The target is TsaE, the ATPase subunit of the tRNA threonylcarbamoyltransferase complex, from Candidatus Absconditabacteria: MIINSPNEMKEKAHQIIQKKSKILLNGQLGAGKTQFVKGVANFLKIDESKIQSPTYSYMHEYEETLLHIDMYRLETPEDMIQKGILEKIEEYKWICIEWPKFQEYYQDNEFLSIDIRKLENEKRELIY

The starting design is a 64-residue minibinder: MSRRERRLRKEIATVAKIIAIALYLRDKYQRGGDNSPRVRRSLRQAFESLREYRAKYRRLRAQL

Predicted structure:
């Protein structure tokens, strides 16, 4: 699936989240993972300007509705438990995880894994 | 069953699942026989998580 603009990313995020409420986002820095999350926030009526990757805090909870996780700095599954991430994953319907790790401890059939690739001319490719 | 009781039982189930995962991780590291600083830290984290979640489990059960 080729995405030609930020508005198309938002529209695609709307379509996807209506079918799968829990999303694993794979892709390099700058590929568009956080832009996808902004699209999910827009669907949920959350101010998308508040969305930023929680790289150093590991997770943000938006309006008790959207759980946004960034696992880039997470080193062990024990850290995931100690930081309360597993508990929060069980509490939320709407979840977006950037840089997913340790999926064997939380992934089930409610999750959709998406690969985002940056292409030429500001285009993106979504693979899922 | 009341709305409060349903929510409480869901929380208990979640905490029990996390305890099971923490026990699995603890046992994994103990069986490995590796005493490196990294493994010792991971093992300490697993014990700390077990202490915290077992206490939470008891507290939630007491509210039933």
């Amino acid at each position: 699936m080729i995405i030609n603009s930020p508005n198309e990313m938002k529209e695609k995020a709307h379509q996807i989240i209506q079918k799968k409420s829990k999303i694993l986002l794979n892709g390099q820095l700058g590929a568009g993972k956080t832009q996808f999350v902004k699209g999910v926030a827009n669907f949920l009526k959350i101010d998308e300007s508040k969305i930023q990757s929680p790289t150093y805090s590991y997770m943000h909870e938006y309006e008790e509705t959207l759980l946004h996780i960034d696992m880039y700095r997470l080193e062990t599954p024990e850290d995931m438990i100690q930081k309360g991430i597993l508990e929060k994953i069980e509490e939320y319907k709407w979840i977006c995880i950037e840089w997913p790790k340790f999926q064997e401890y939380y992934q089930d059939n409610e999750f959709l894994s998406i690969d985002i690739r940056k292409l030429e001319n500001e285009k993106r490719e979504l693979i899922y | 069953m009341s709305r409060r009781e349903r929510r409480l039982r869901k929380e208990i189930a979640t905490v029990a699942k996390i305890i099971a995962i923490a026990l699995y991780l603890r046992d994994k590291y103990q069986r490995g026989g590796d005493n490196s600083p990294r493994v010792r830290r991971s093992l300490r984290q697993a014990f700390e998580s077990l202490r915290e979640y077992r206490a939470k489990y008891r507290r939630l059960r007491a509210q039933l």

The site is mostly helical, with a hydrophobic patch (P77, I81, L86, Y105) bordered by Q82 and acidic residues such as E78, D79, E87 and E90. Two binder helices meet it, the first through T14, K17, I18, I21, Y24, L25 and Y29, the second through S42, Q45, E48, Y53 and K56. Residues numbered above 64 are always the target's, and all edits are the binder's. Every structure and outcome here is computed, with predicted complexes and their interface scores standing in for measurement.

Trial 1 changes I to M at position 18, I to L at 21 and A to R at 46. Predicted affinity is far lower than for the start, and the complex has no reliable pose. I18 rests against the target's L86 and E87, and I21 against I81 and Y105. Both replacements are hydrophobic but differently shaped, while the arginine adds bulk near E78. Any of these could upset the fit.

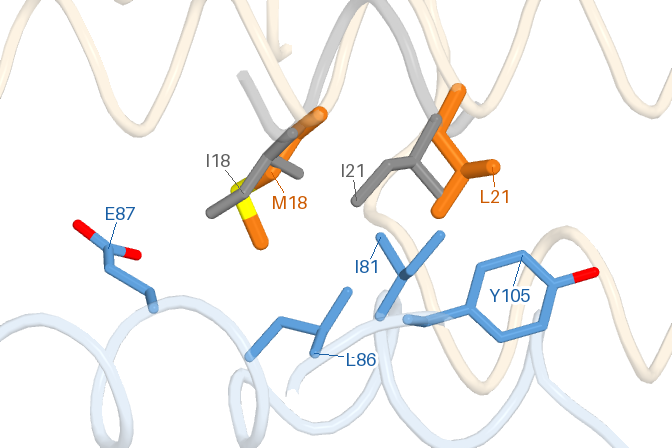
I to M at 18 and I to L at 21 are overlaid on the starting pose near I81, L86, E87 and Y105, with old side chains gray, new ones orange and target residues blue. Here and below, any dashes link polar atoms that lie close in one sampled model; a bond that most other predictions lack is treated as absent in the text.

Trial 2 combines I to L at position 18, Y to F at 29 and Y to W at 53. It comes out far behind in the prediction, with its placement uncertain. The original tyrosines hydrogen-bond to the target, Y29 to E78 and Y53 to E87. Both edits remove a hydroxyl, a plausible cost, though the reshaped position 18 may contribute.

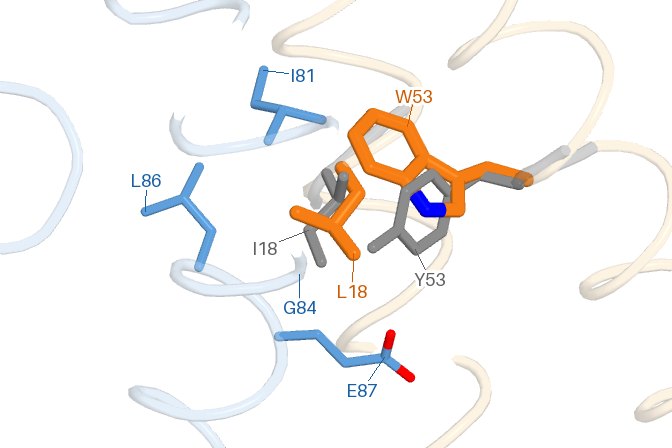
I to L at 18 and Y to W at 53 are overlaid on the starting pose near I81, L86 and E87.

Trial 3 makes K to F at position 10, L to Q at 25 and Y to R at 29. The variant is expected to be a much weaker binder and cannot be docked with confidence. K10 only grazes E90, but L25 covers P77 and E78, and Y29 lies against E78. Arginine's favorable charge may not compensate for losing those nonpolar surfaces.

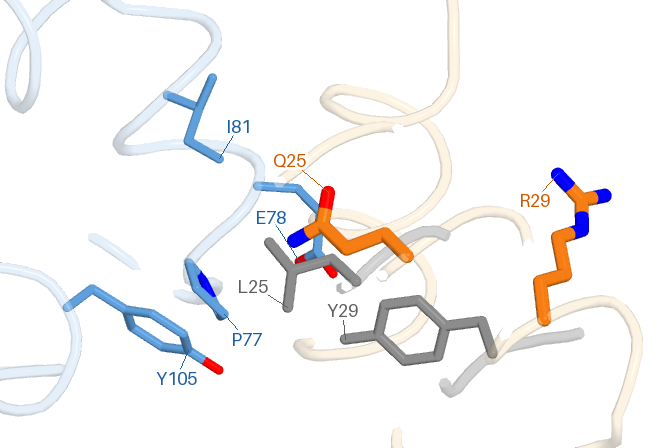
L to Q at 25 and Y to R at 29 are overlaid on the starting pose near P77, E78, I81 and Y105.

In trial 4, the edits are I to N at position 18, A to K at 22 and L to P at 25. The result is far inferior by the score and lacks a dependable pose. Two hydrophobic contact residues disappear, and a charge arrives beside the target's I81. Proline, which cannot donate a backbone hydrogen bond, probably also disrupts the first helix.

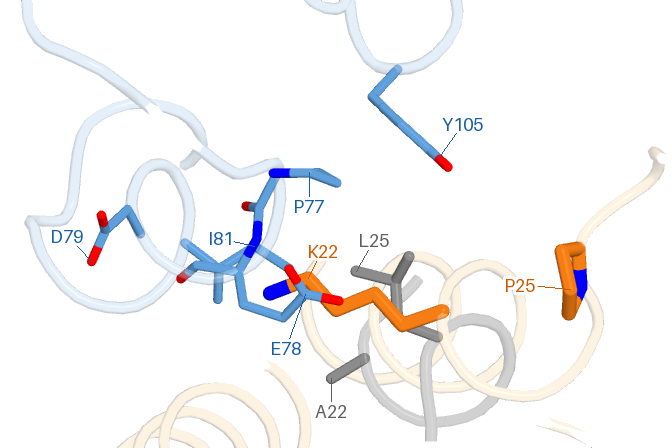
L to P at 25 and A to K at 22 are overlaid on the starting pose near P77, E78 and I81.

Trial 5 brings I to L at position 21, Q to K at 45 and K to N at 56. Predicted affinity is much lower, and no convincing complex forms. Q45 hydrogen-bonds to D79 and Q82, while K56 makes a salt bridge with E87 that neutral asparagine cannot reproduce. With position 21 also altered, the cause stays open.

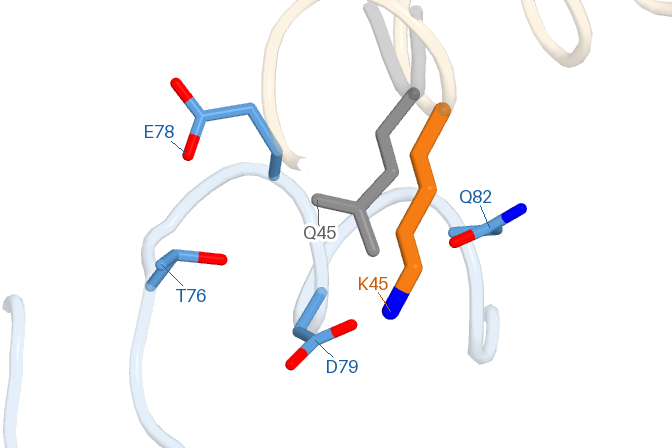
Q to K at 45 is overlaid on the starting pose near T76, E78, D79 and Q82.

Trial 6 pairs L to E at position 25 with Y to L at 29. It falls far behind in the prediction, and its pose is unresolved. Both original residues touch the target's E78. A glutamate there would likely repel that acid, and leucine cannot supply the tyrosine's hydrogen bond.

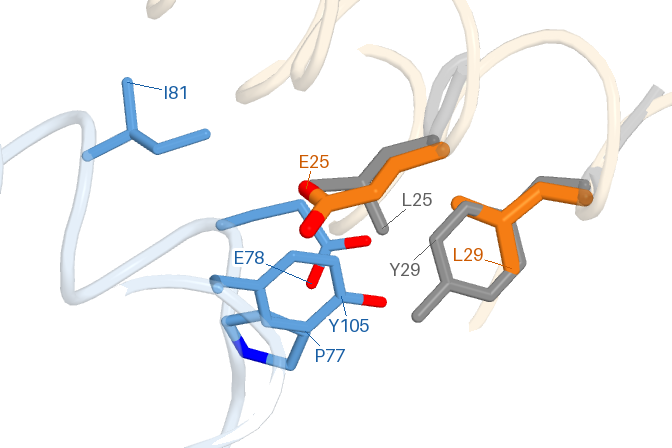
L to E at 25 and Y to L at 29 are overlaid on the starting pose near P77 and E78.

Trial 7 changes I to T at position 18 and E to N at 48. A much weaker binder is expected, with no trustworthy placement. Threonine keeps isoleucine's branching but is smaller and more polar, so it probably covers L86 less well. The other edit may disturb E48's hydrogen bond to Q82.

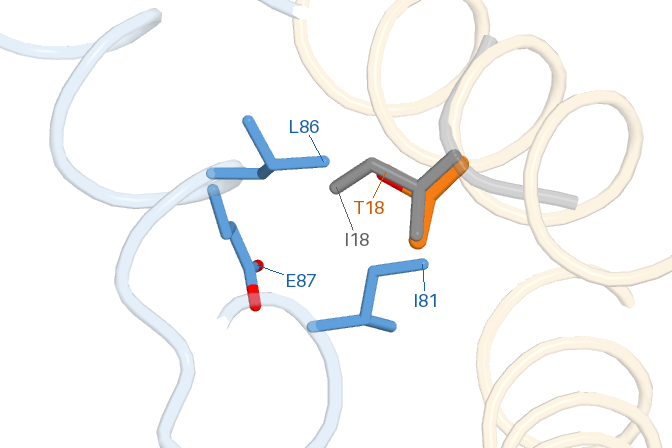
I to T at 18 is overlaid on the starting pose near I81, L86 and E87.

Trial 8 makes R to M at position 38 and K to H at 56. By the score it is far inferior, and the pose is in doubt. R38 just brushes E75 and T76, whereas K56 pairs with E87. Histidine is shorter and mostly uncharged, so losing positive charge at both positions may weaken attraction to this acidic site.

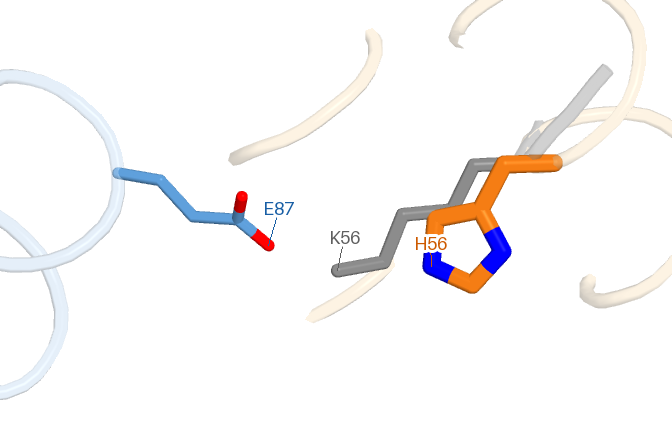
K to H at 56 is overlaid on the starting pose beside E87.

Trial 9 changes only E to K at position 11. Predicted affinity is higher than for the start. E11 has no steady target contact, but the lysine forms salt bridges with E87 and E91. Reversing the charge plausibly turns repulsion into attraction, and this design becomes the running best.

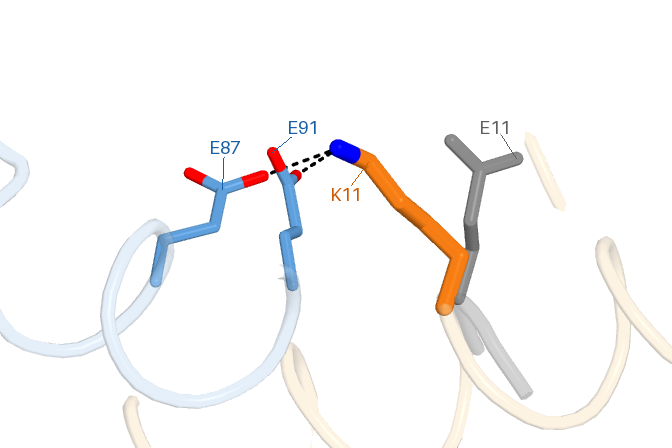
E to K at 11 is shown with E87 and E91.

Trial 10 combines K to R at position 11 with I to T at 21. It comes out behind the running best in the prediction. Arginine keeps the charge but not the salt bridges to E87 and E91. Threonine still touches I81 and Y105, though with less nonpolar surface, and E48 loses its hydrogen bond to Q82. Either edit could be responsible, and neither is kept.

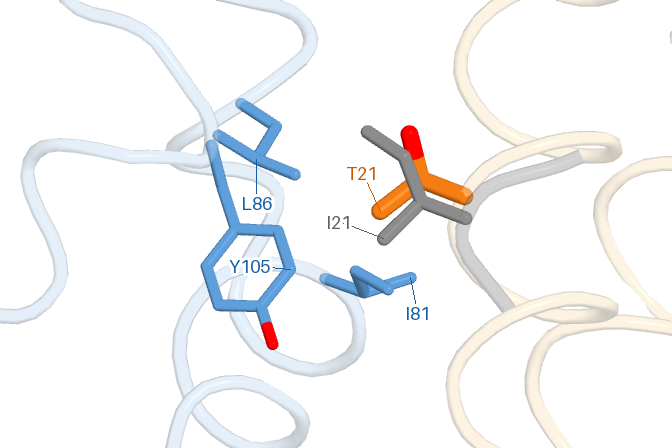
I to T at 21 is shown with I81, L86 and Y105.

Trial 11 makes A to G at position 20 and Q to I at 45. The pair is superior by the score. Position 20 has no steady target contact before or after. I45 gives up glutamine's hydrogen bonds to D79 and Q82 and lies against E78 and Q82, whose carbon stems can suit a hydrophobic partner. Elsewhere, I18 gains contact with I81 and S42 hydrogen-bonds to E78, while E48 releases Q82. Closer packing may outweigh the lost bonds, and both edits join the running best.

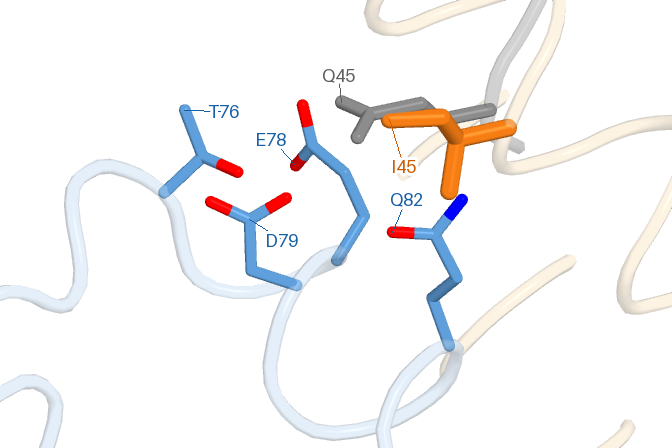
Q to I at 45 is shown with T76, E78, D79 and Q82.

Trial 12 brings Y to F at position 29, R to H at 41 and Y to F at 53. Predicted affinity is far lower. The rings still touch E78 and I81, respectively, but the hydrogen bonds to E78 and E87 are gone. This suggests that the hydroxyls matter, although position 41 also loses its light contact with E75 and D79, and K17 loses a salt bridge to D108.

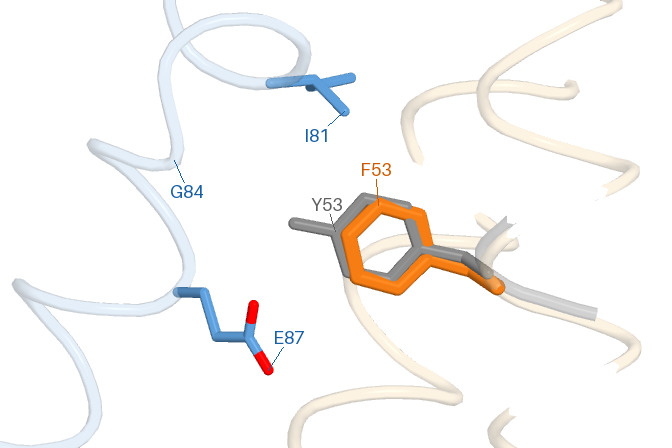
Y to F at 53 is shown with I81, G84 and E87.

Trial 13 tests A to Y at position 22 alone. This is expected to be a much weaker binder. Alanine only skims I81, while tyrosine presses against both I81 and E78. K10 and K17 find new backbone hydrogen bonds, but I18 loses L86 and L25 loses E78. The large ring appears to wedge its neighbors out of place, so added contact need not mean a better fit.

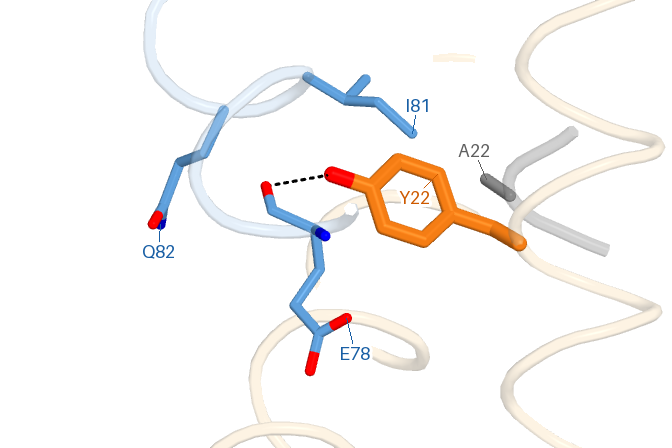
A to Y at 22 is shown with E78, I81 and Q82.

Trial 14 changes K to R at position 11, R to I at 26 and I to Q at 45. It is inferior by the score. Positions 11 and 26 lack steady target contacts on either side of the edit, K11's bridges having already faded in the running best. The restored glutamine only grazes T76, E78 and D79, where isoleucine fits against E78 and Q82. This supports isoleucine at 45 without isolating its effect.

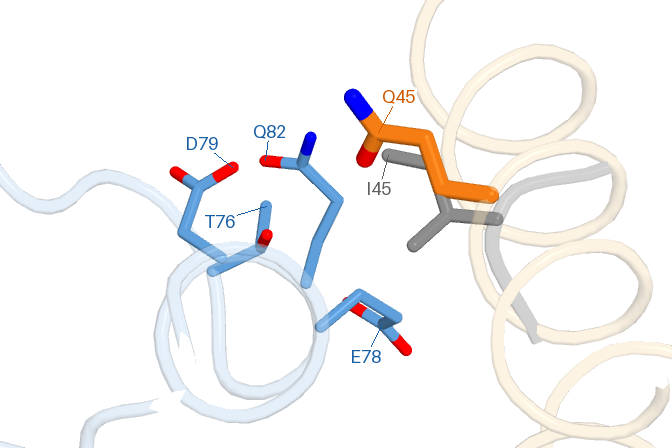
I to Q at 45 is shown with T76, E78, D79 and Q82.

Trial 15 pairs L to E at position 23 with E to D at 48. Predicted affinity is about the same. Neither position holds a steady target contact before or after, which probably explains the tolerance. The running best is unchanged.

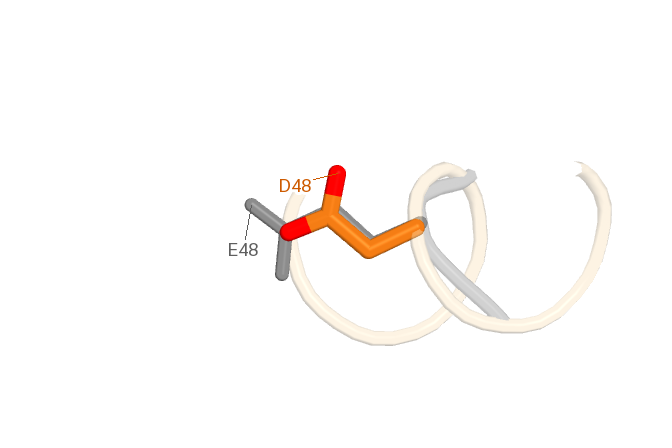
E to D at 48 is shown, with no target residue close enough to draw.

Trial 16 makes K to Y at position 17 and K to N at 56. The variant trails the running best in the prediction. Y17 trades salt bridges with E90 and D108 for a hydrogen bond to the backbone of Y105, and N56 scarcely reaches E87. Neutral side chains seem poor substitutes for lysines facing these acids.

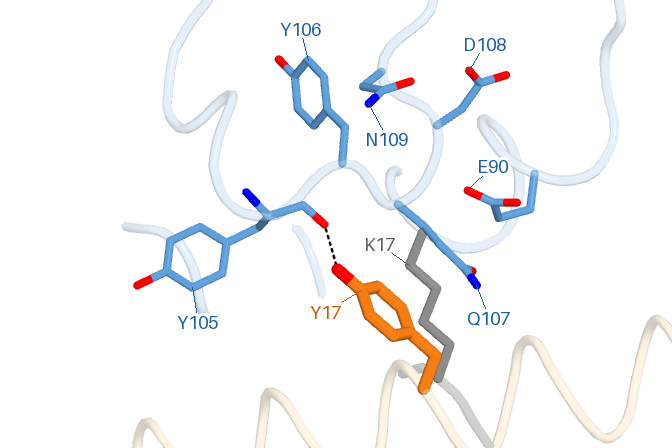
K to Y at 17 is shown with E90, Y105 and D108.

Trial 17 combines Q to L at position 30, A to L at 46 and S to A at 49. A stronger binder is expected. L46 reaches E78, which alanine did not steadily touch. Position 30 stays out of contact, A49 brushes I81 where serine brushed I81 and Q82, and I21 loses I81. The added packing on E78 is a plausible source of the gain, but the edits are tested together and all enter the running best.

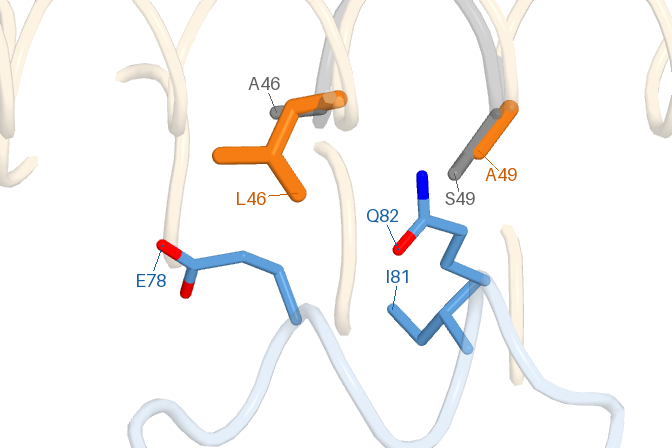
A to L at 46 and S to A at 49 are shown with E78, I81 and Q82.

Trial 18 changes K to L at position 10 and S to F at 42. It comes out far behind in the prediction. L10 loses a faint contact with E90, and F42 lies against T76 and E78 but cannot make serine's hydrogen bond to E78. Farther away, T14 loses E87, K17 loses D108 and I18 loses I81, suggesting that the bulky ring shifts the whole binder.

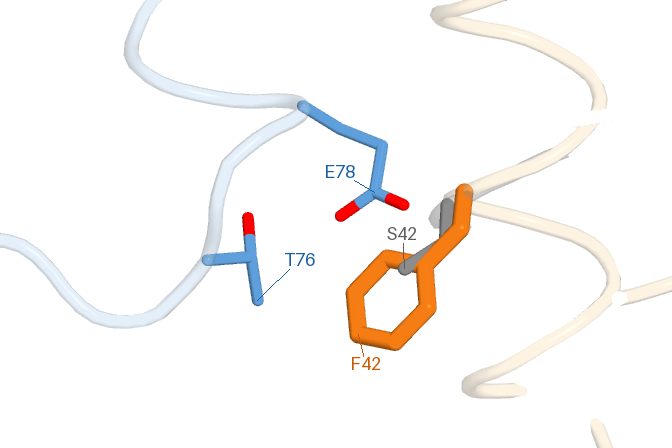
S to F at 42 is shown with T76 and E78.

The overall best is the design from trial 17, which carries K11, G20, L30, I45, L46 and A49. It is far superior to the start by the score, and its interface is predicted with confidence: MSRRERRLRKKIATVAKIIGIALYLRDKYLRGGDNSPRVRRSLRILFEALREYRAKYRRLRAQL

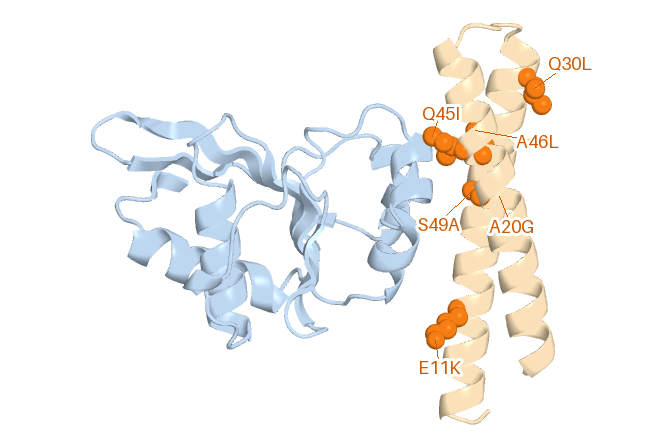
The final complex shows the target in pale blue, the binder in pale orange and the changed side chains as orange spheres.

For this target, the predictions favor well-fitted hydrophobic side chains over the nonpolar patch: I18 against I81 and L86, I21 and Y24 against Y105, and L25 against P77 and Y105. They also favor surrounding the target's E78, with packing from L25, I45 and L46 and hydrogen bonds from the hydroxyls of Y29 and S42. Y53 offers a similar hydroxyl to E87, beside which T14 also packs.

Along the acidic rim, the predictions favor positive charge: K17 for E90 and D108, R41 for D79, and K56 for E87. Lysine is preferred to glutamate at 11, although its salt bridges do not persist. They disfavor a large ring at 22 and, on the less certain evidence of combined edits, bulk at 42, polar residues at 18, 21 or 25, and removal of the interface hydroxyls or the lysines at 17 and 56.